Target, flagellar protein FliJ from Elstera (possibly one domain of it): MSKSLKPLIRFRKFELDQRRRELRALEDLAAEIDASIVALDQEVANERRLAANDLLLARFWPTYAEWAKGRREELVQNRLQIGEQILKAEDAVTEAYRELKKFEVAEANRLAREKAEMERKAQIRLDEIAQVAHLRKDA

Starting minibinder, 91 residues: MSFFSLNSSKLEIKVSQLEKFFEDMKEAKKEIDSSSSSDKKKKKASLLRYKKLFKKFFIQFKKDEFASTDDDDILERLKKLAKDFEELSKN

Predicted complex (target, then binder):
């Protein structure tokens, strides 16, 4: 019997699962950053509106706005970095999937060859039994 | 060129912004407490709102930067801000 590829298939499935979990974690982080930017923009708009109608809040506005601008820049830079990592992780998932499929096809081909060989051996054995039975009858 | 100088400069800007937030709150509280204006209740509500924003921003700074810095000056200033904010919040 030829060697089974099942251990390699299990390893490749594990690799694929690992790459998928990494991609999902990055996608979740990207979504969290996107939500933080939206929430910050909404907060800034609300604080600007309140400052326009309240002399006390107007005093705080320039300091808050400067801080919010800096925070937004950090979130955008982090989002760009995560976006680049997502592209790489997507490629890694595609490659891991391709590798898994190669071994799955090879194992299917091995099993088909093994089945054909077992059927061939069974036919030879049946022919031998018939031949031996014939020789005894003649004997 | 020094990477510590760049990191220190960025952290210094953020800590200075927090300190400015706090000083603005402290000044506003003094003005409100000495006020006999009919707007005093509205001004207290506005100050309470700004205190909540400061706390939110301080917590975010601690999550992002506090655990990763070894600058003793920055750490001492943050400890002072936390203590001073607690004292201000009691009133």
């Amino acid at each position: 019997m030829s060697k089974s590829l099942k251990p390699l298939i299990r390893f490749r499935k594990f690799e694929l699962d690992q790459r998928r979990r990494e991609l999902r974690a990055l996608e979740d982080l990207a979504a969290e950053i996107d939500a933080s930017i939206v929430a910050l923009d909404q907060e800034v708009a609300n604080e600007r509106r309140l400052a326009a109608n309240d002399l006390l809040l107007a005093r705080f506005w320039p300091t808050y706005a400067e801080w919010a601008k800096g925070r937004r820049e950090e979130l955008v830079q982090n989002r760009l970095q995560i976006g680049e990592q997502i592209l790489k992780a997507e490629d890694a998932v595609t490659e891991a999937y391709r590798e898994l499929k190669k071994f799955e096809v090879a194992e299917a081909n091995r099993l088909a060859r093994e089945k054909a060989e077992m059927e061939r051996k069974a036919q030879i054995r049946l022919d031998e039994i018939a031949q031996v039975a014939h020789l005894r009858k003649d004997a | 060129m020094s990477f510590f100088s760049l990191n220190s400069s960025k952290l210094e800007i953020k800590v200075s912004q927090l300190e400015k937030f706090f000083e603005d709150m402290k000044e506003a509280k003094k003005e409100i407490d000495s006020s006999s204006s009919s707007d005093k209740k509205k001004k207290k509500a506005s100050l309470l709102r700004y205190k909540k924003l400061f706390k939110k921003f301080f917590i975010q700074f601690k999550k992002d930067e506090f655990a990763s810095t070894d600058d003793d000056d920055i750490l001492e200033r943050l400890k002072k801000l936390a203590k001073d904010f607690e004292e201000l919040s009691k009133n």

The site was a mostly helical stretch of FliJ from Glu43 to Glu74. It offered the aromatic side chains of Phe60, Tyr64 and Trp67, the leucines at 50, 56 and 57, and several charged residues, including Glu43, Glu47, Asp54 and Glu66. The binder met it with two helices: helix 1 covered FliJ Thr63 and Trp67 and reached Phe60, while helix 2 ran from the leucines past Glu47 and Glu43 to Arg71. All structures and all changes in binding described here were computed, and none was checked by experiment. Every replacement was made in the binder's current lead, initially the starting design.

## Mutant 1: Ser9Ala

The prediction was that Ser9Ala left binding about unchanged. Position 9, in helix 1, made no lasting contact with FliJ as either serine or alanine, so the lost hydroxyl had no partner there. Binder Lys14 picked up packing against FliJ Glu74, and binder Ser46 against Leu56, without evident benefit. Ser9 was kept.

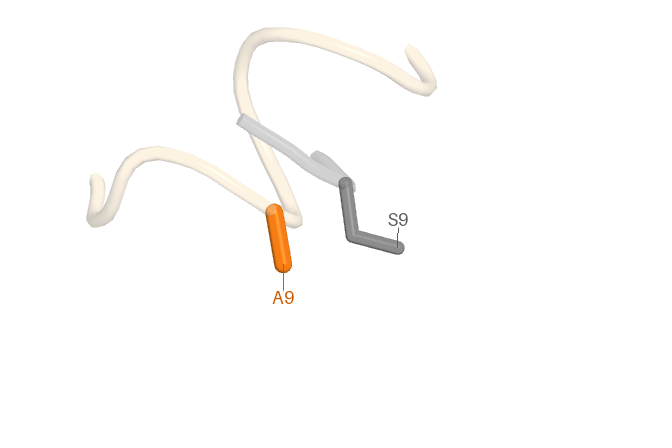
Ser9Ala, with no FliJ residue near enough to draw; close-ups show the old side chain in gray, the new one in orange and any target residues in blue. These views use one predicted model apiece and draw its polar contacts as dashes; the text goes by what most predictions agree on, which may be fewer bonds.

## Mutant 2: Tyr50Lys

Set against the current lead, Tyr50Lys was predicted to bind less well. The tyrosine, in helix 2, had rested against FliJ Phe60. The mutant gave no reliable pose, so the lysine's contacts were unknown. A charge may have been hard to accommodate beside this nonpolar surface. The replacement was dropped.

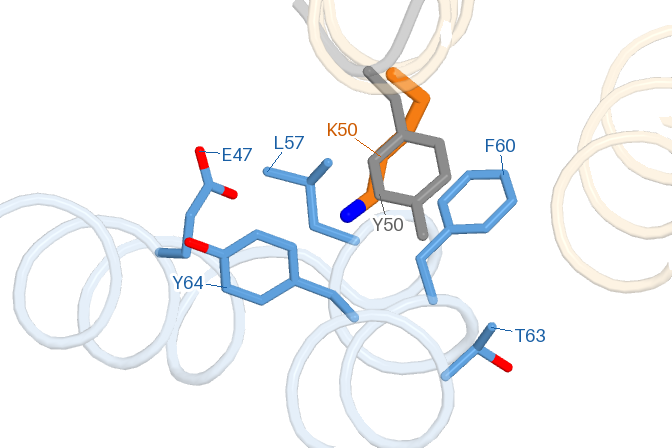
Tyr50Lys, shown with FliJ Glu47, Leu57, Phe60, Thr63 and Tyr64.

## Mutant 3: Phe57Met

Phe57Met probably bound more strongly, according to the modelling. Both residues packed against FliJ Trp67 from helix 2, but in the mutant, binder Phe21 and Met25 on helix 1 also gained contact with FliJ Phe60. A flexible methionine may have fitted against the tryptophan more easily than a rigid ring, letting the other helix settle. This mutant became the current lead.

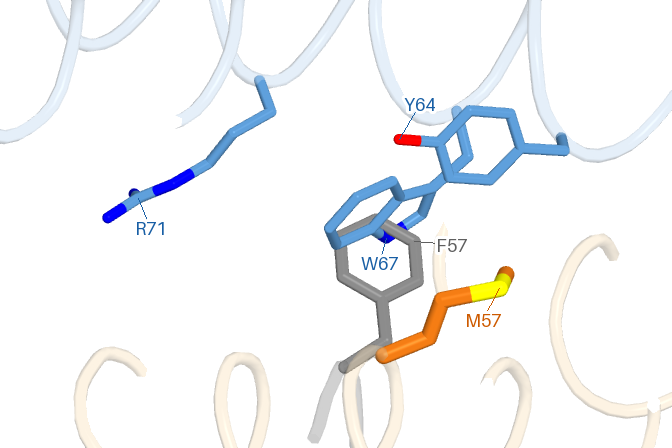
Phe57Met, shown with FliJ Tyr64, Trp67 and Arg71.

## Mutant 4: Arg49Lys/Lys56Val

Arg49Lys/Lys56Val was expected to weaken binding. On helix 2, Arg49 had formed a salt bridge with FliJ Glu47 and leaned on Leu50, while Lys56 had paired with Glu43. No trustworthy pose emerged for the mutant. Valine cannot form a salt bridge, and lysine keeps arginine's charge but offers fewer hydrogen-bonding options. Either change could have been responsible, and neither was kept.

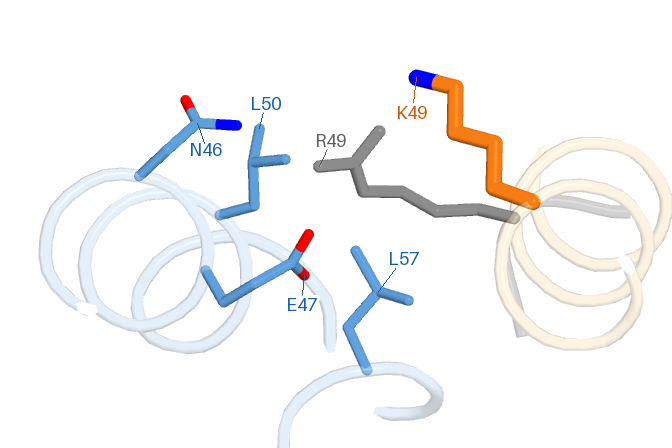
Arg49Lys, with the mutant laid onto the earlier design's pose, beside FliJ Asn46, Glu47, Leu50 and Leu57.

## Mutant 5: Gln17Leu

Compared with the current lead, Gln17Leu showed superior predicted binding. The glutamine, in helix 1, had packed only on FliJ Trp67, whereas leucine lay against Thr63 and Glu66 as well. Binder Lys14, Leu18 and Phe61 also gained contact with Trp67, although Lys43 lost its packing on FliJ Leu56. A branched, nonpolar side chain seemed to cover this patch better than an amide, which is costly to remove from water. Leu17 was carried forward.

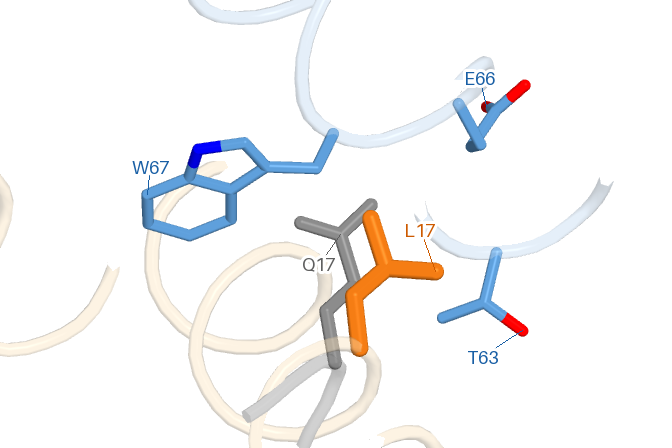
Gln17Leu, shown with FliJ Thr63, Glu66 and Trp67.

## Mutant 6: Met1Gly

Met1Gly was predicted to bind about as strongly as the current lead. The first residue sat in a loop and had no persistent contact with FliJ before or after, so removing its side chain took nothing from the interface. Met1 stayed.

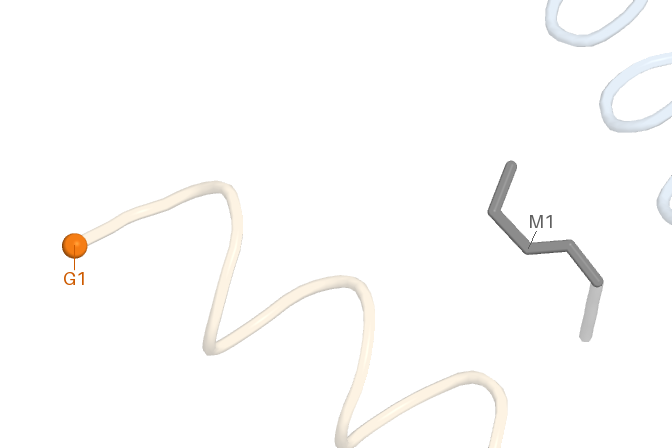
Met1Gly, with the old binder laid onto the new pose and no FliJ residue close enough to draw.

## Mutant 7: Met25Leu/Arg49His

The calculations suggested that Met25Leu/Arg49His strengthened binding. In helix 1, Met25 had only grazed FliJ Phe60, and leucine packed properly against the ring. In helix 2, histidine exchanged the arginine's salt bridge to FliJ Glu47 for a hydrogen bond and kept the packing on Leu50. A full positive charge therefore appeared dispensable at position 49. The gain could not be assigned to either replacement alone, and both entered the current lead.

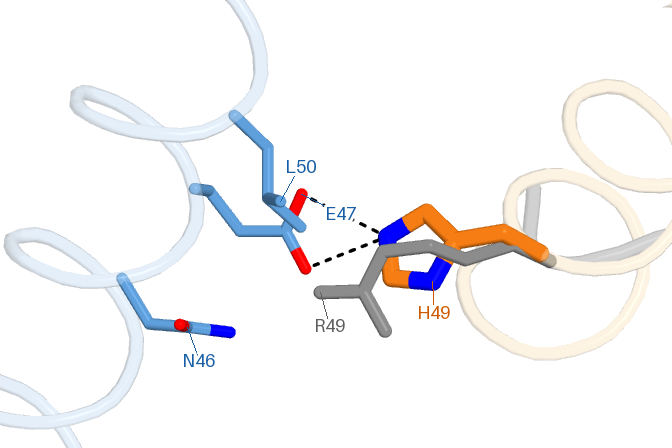
Arg49His, shown with FliJ Asn46, Glu47 and Leu50.

## Mutant 8: Lys56Arg

Lys56Arg was practically indistinguishable from the current lead in computed binding. The helix 2 lysine had both packed against FliJ Glu43 and formed a salt bridge with it. Arginine kept the bridge but not the packing, suggesting that either long, positive side chain could serve this glutamate. Lys56 was retained.

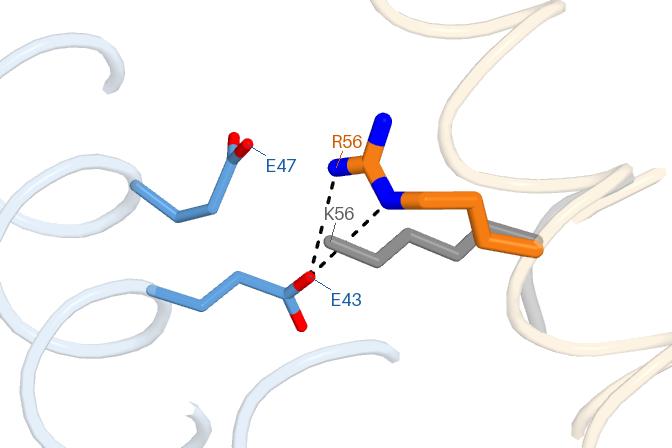
Lys56Arg, shown with FliJ Glu43 and Glu47.

## Mutant 9: Leu17Ala

Leu17Ala probably bound less strongly, going by the prediction. Leucine had spanned FliJ Thr63, Glu66 and Trp67, while alanine merely brushed Thr63. Being nonpolar was apparently not enough here, since the side chain also had to reach from helix 1 across the patch. Leu17 remained.

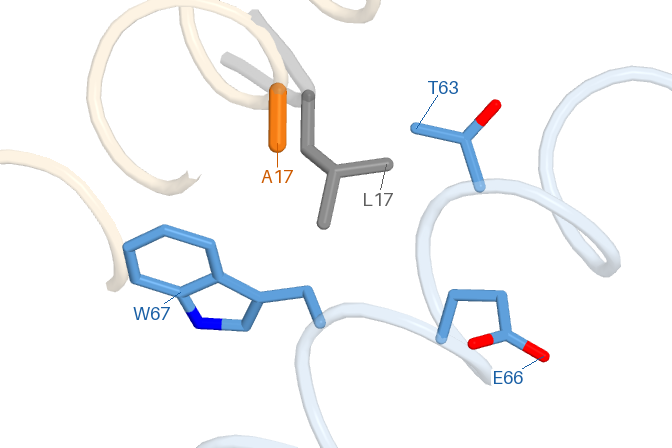
Leu17Ala, shown with FliJ Thr63, Glu66 and Trp67.

## Mutant 10: Leu47Ile

Leu47Ile was expected to make little difference to binding. Although this position lay in helix 2 near interface residues, neither isomer held a contact with FliJ, and moving the side chain's branch point had no evident consequence. The current lead kept Leu47.

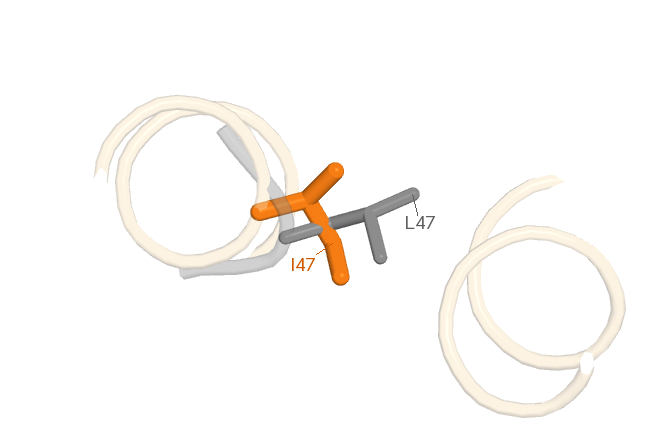
Leu47Ile, with no FliJ residue within drawing distance.

## Mutant 11: Leu53Phe

Against the current lead, the predicted binding of Leu53Phe was far inferior. Leucine, in helix 2, had fitted against FliJ Glu47 and Tyr64. Phenylalanine kept Tyr64 but left Glu47 for Glu43 and Trp67. Meanwhile binder Lys14 and Leu18 lost their packing on Trp67, and His49 came away from FliJ Leu50. The ring was probably too bulky for the space, making its own contacts at the expense of those on both helices. It was not adopted.

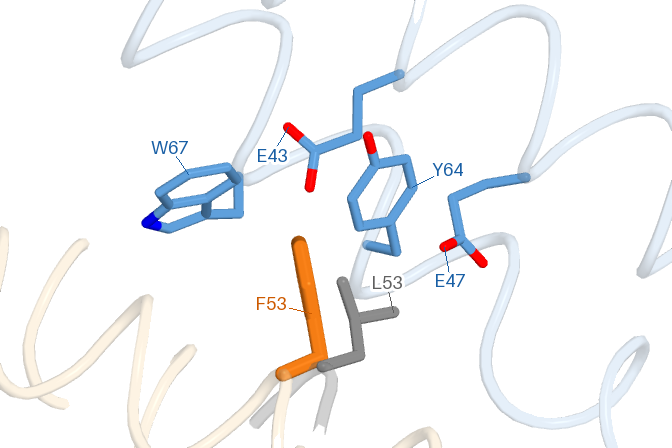
Leu53Phe, shown with FliJ Glu43, Glu47, Tyr64 and Trp67.

## Mutant 12: Leu18Lys/Lys43Glu

Leu18Lys/Lys43Glu was predicted to bind much less strongly. Leu18, in helix 1, had packed on FliJ Trp67, which the lysine hardly reached. Position 43, in helix 2, only skimmed FliJ Leu56 with either charge. Binder Lys14 and Phe61 also lost Trp67, and Lys20 lost FliJ Thr63. This pattern pointed toward the new charge at 18 disturbing the packing around the tryptophan, but the charge reversal at 43 could not be ruled out. Both were discarded.

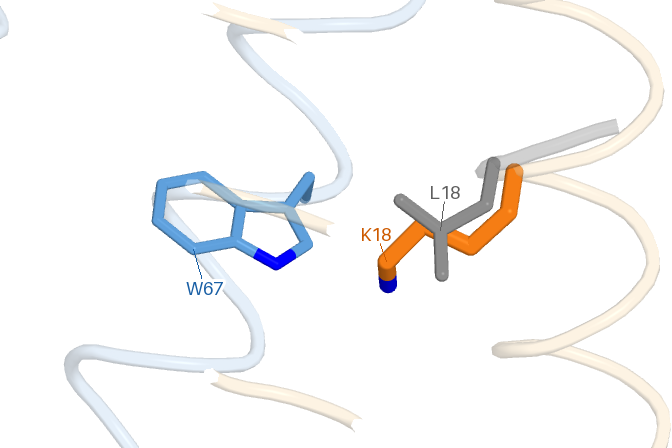
Leu18Lys, shown with FliJ Trp67.

## Mutant 13: Leu25Ala

The prediction for Leu25Ala was weaker binding. Alanine made only marginal contact with FliJ Phe60, where leucine had packed. Binder Phe21 shifted from Phe60 to Tyr64, and binder Tyr50 lost FliJ Leu57. New contacts from binder Ser46 to Leu56 and from His49 to Leu57 apparently did not compensate. Helix 1 seemed to need a sizeable nonpolar side chain facing Phe60, and Leu25 was kept.

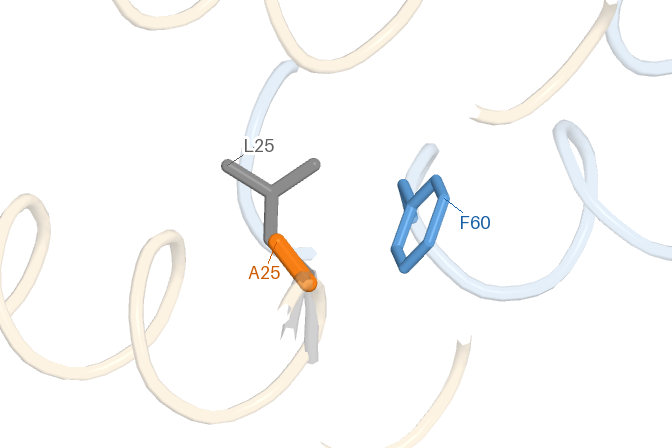
Leu25Ala, shown with FliJ Phe60.

## Mutant 14: Leu17Lys

In the comparison with the current lead, Leu17Lys came out far worse in predicted binding. Lysine gave up the leucine's packing on FliJ Thr63, Glu66 and Trp67 and made only glancing contact with Glu66, forming no salt bridge despite the opposite charge. Binder Lys20 also lost Thr63. Together with the glutamine and alanine results, this suggested that the position rewarded nonpolar bulk and tolerated a positive charge poorly. Leu17 stayed in place.

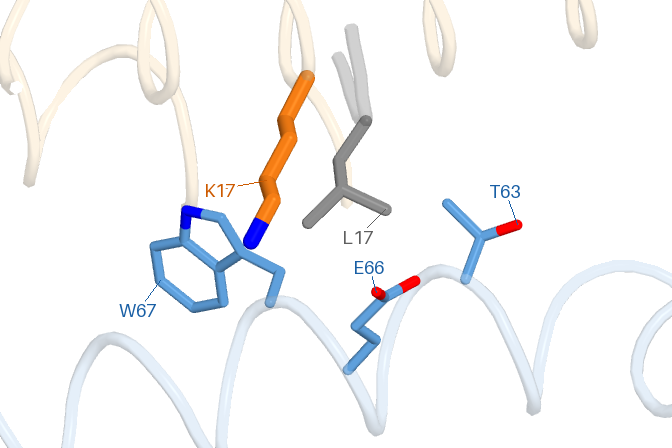
Leu17Lys, shown with FliJ Thr63, Glu66 and Trp67.

## Mutant 15: Phe61Ala

Phe61Ala probably bound about as strongly, in the modelling. The helix 2 phenylalanine had packed on FliJ Trp67, and alanine scarcely touched it. Binder Glu65 also ceased to sit near the like-charged FliJ Glu74. That relief may have offset the lost packing, or the ring may simply have contributed little. Phe61 was retained.

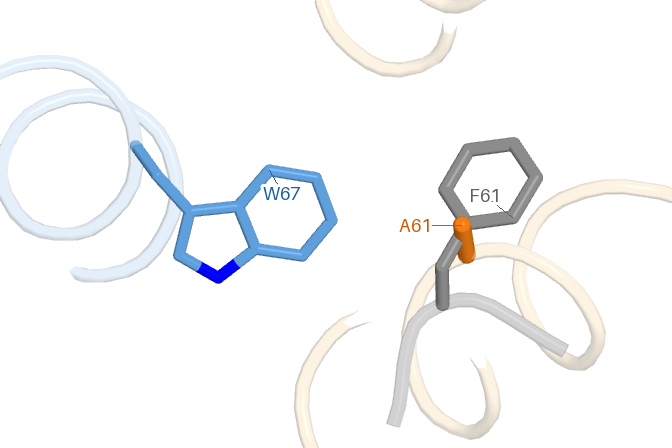
Phe61Ala, shown with FliJ Trp67.

## Mutant 16: Ser46Gln

Ser46Gln was expected to leave binding much as it was. From helix 2, both residues hydrogen-bonded to Asp54, in a FliJ loop, and packed on Leu57. This spot seemed to accept a short or a longer polar side chain that could reach the aspartate. The current lead was unchanged.

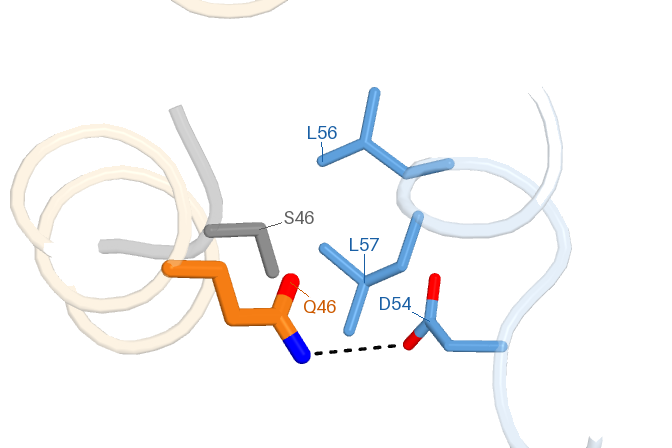
Ser46Gln, shown with FliJ Asp54, Leu56 and Leu57.

## Mutant 17: Tyr50Ala

Set beside the current lead, Tyr50Ala had superior predicted binding. Tyrosine had packed on FliJ Leu57 and Phe60. Alanine still packed on Phe60, while binder His49 gained Leu57 and Ser46 gained Leu56. Removing the ring may have let helix 2 sit closer to the FliJ leucines. Lysine had fared worse here, in an earlier design, so the benefit probably depended on a replacement that was small and uncharged. Ala50 was carried forward.

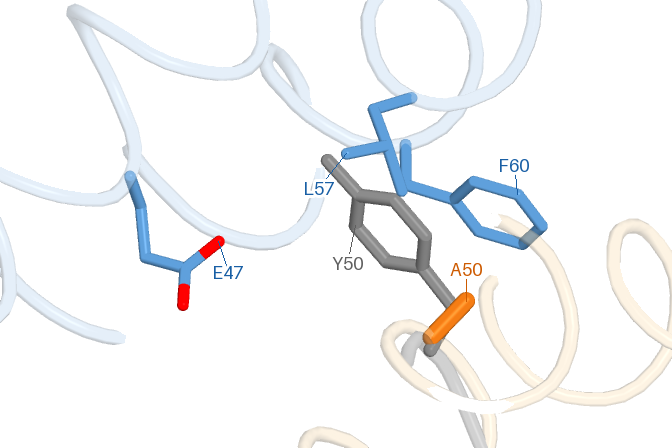
Tyr50Ala, shown with FliJ Glu47, Leu57 and Phe60.

## Final design

The best design overall was mutant 17, carrying Gln17Leu/Met25Leu/Arg49His/Tyr50Ala/Phe57Met. It was predicted to bind far better than the starting design, and its interface was modelled with confidence.

Final sequence: MSFFSLNSSKLEIKVSLLEKFFEDLKEAKKEIDSSSSSDKKKKKASLLHAKKLFKKMFIQFKKDEFASTDDDDILERLKKLAKDFEELSKN

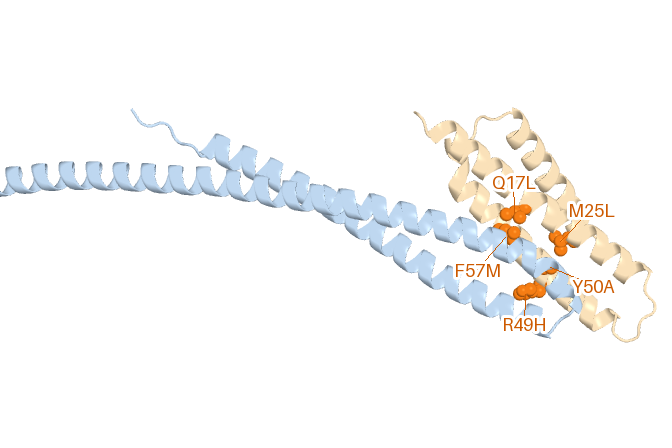
The whole final complex, with FliJ in pale blue, the binder in pale orange and the side chains that differ from the start as orange spheres.

## What FliJ wanted from a binder

The predictions favored well-fitted nonpolar packing around FliJ Trp67 and Phe60. Trp67 was covered by binder Leu17, Leu18 and Met57, with leucine the best residue tried at 17 and methionine preferred to phenylalanine at 57. Phe60 was met by binder Phe21, Leu25 and Ala50. The preferred size depended on the position: 17 and 25 did better with leucine than alanine, 50 with alanine than tyrosine, and 53, against FliJ Glu47 and Tyr64, with leucine than phenylalanine.

Polar contacts bordered this core and, where varied singly, were more forgiving. Lysine or arginine at binder 56 paired with FliJ Glu43, and serine or glutamine at 46 hydrogen-bonded to Asp54. Binder His49 served Glu47, though it was only tested alongside Leu25. The salt bridges from binder Lys14 to FliJ Glu74 and from binder Glu31 to FliJ Arg59 were present at both start and end but were never probed.

The predictions argued against lysine at binder 17 or 50, an aromatic ring at 53, and trimming 17 or 25 to alanine. Lysine at 18 and valine at 56 were also suspect, although each appeared only in a double mutant. The replacements tried at 1, 9 and 47, which had no lasting target contact, brought no predicted gain, and neither did removing the ring at 61.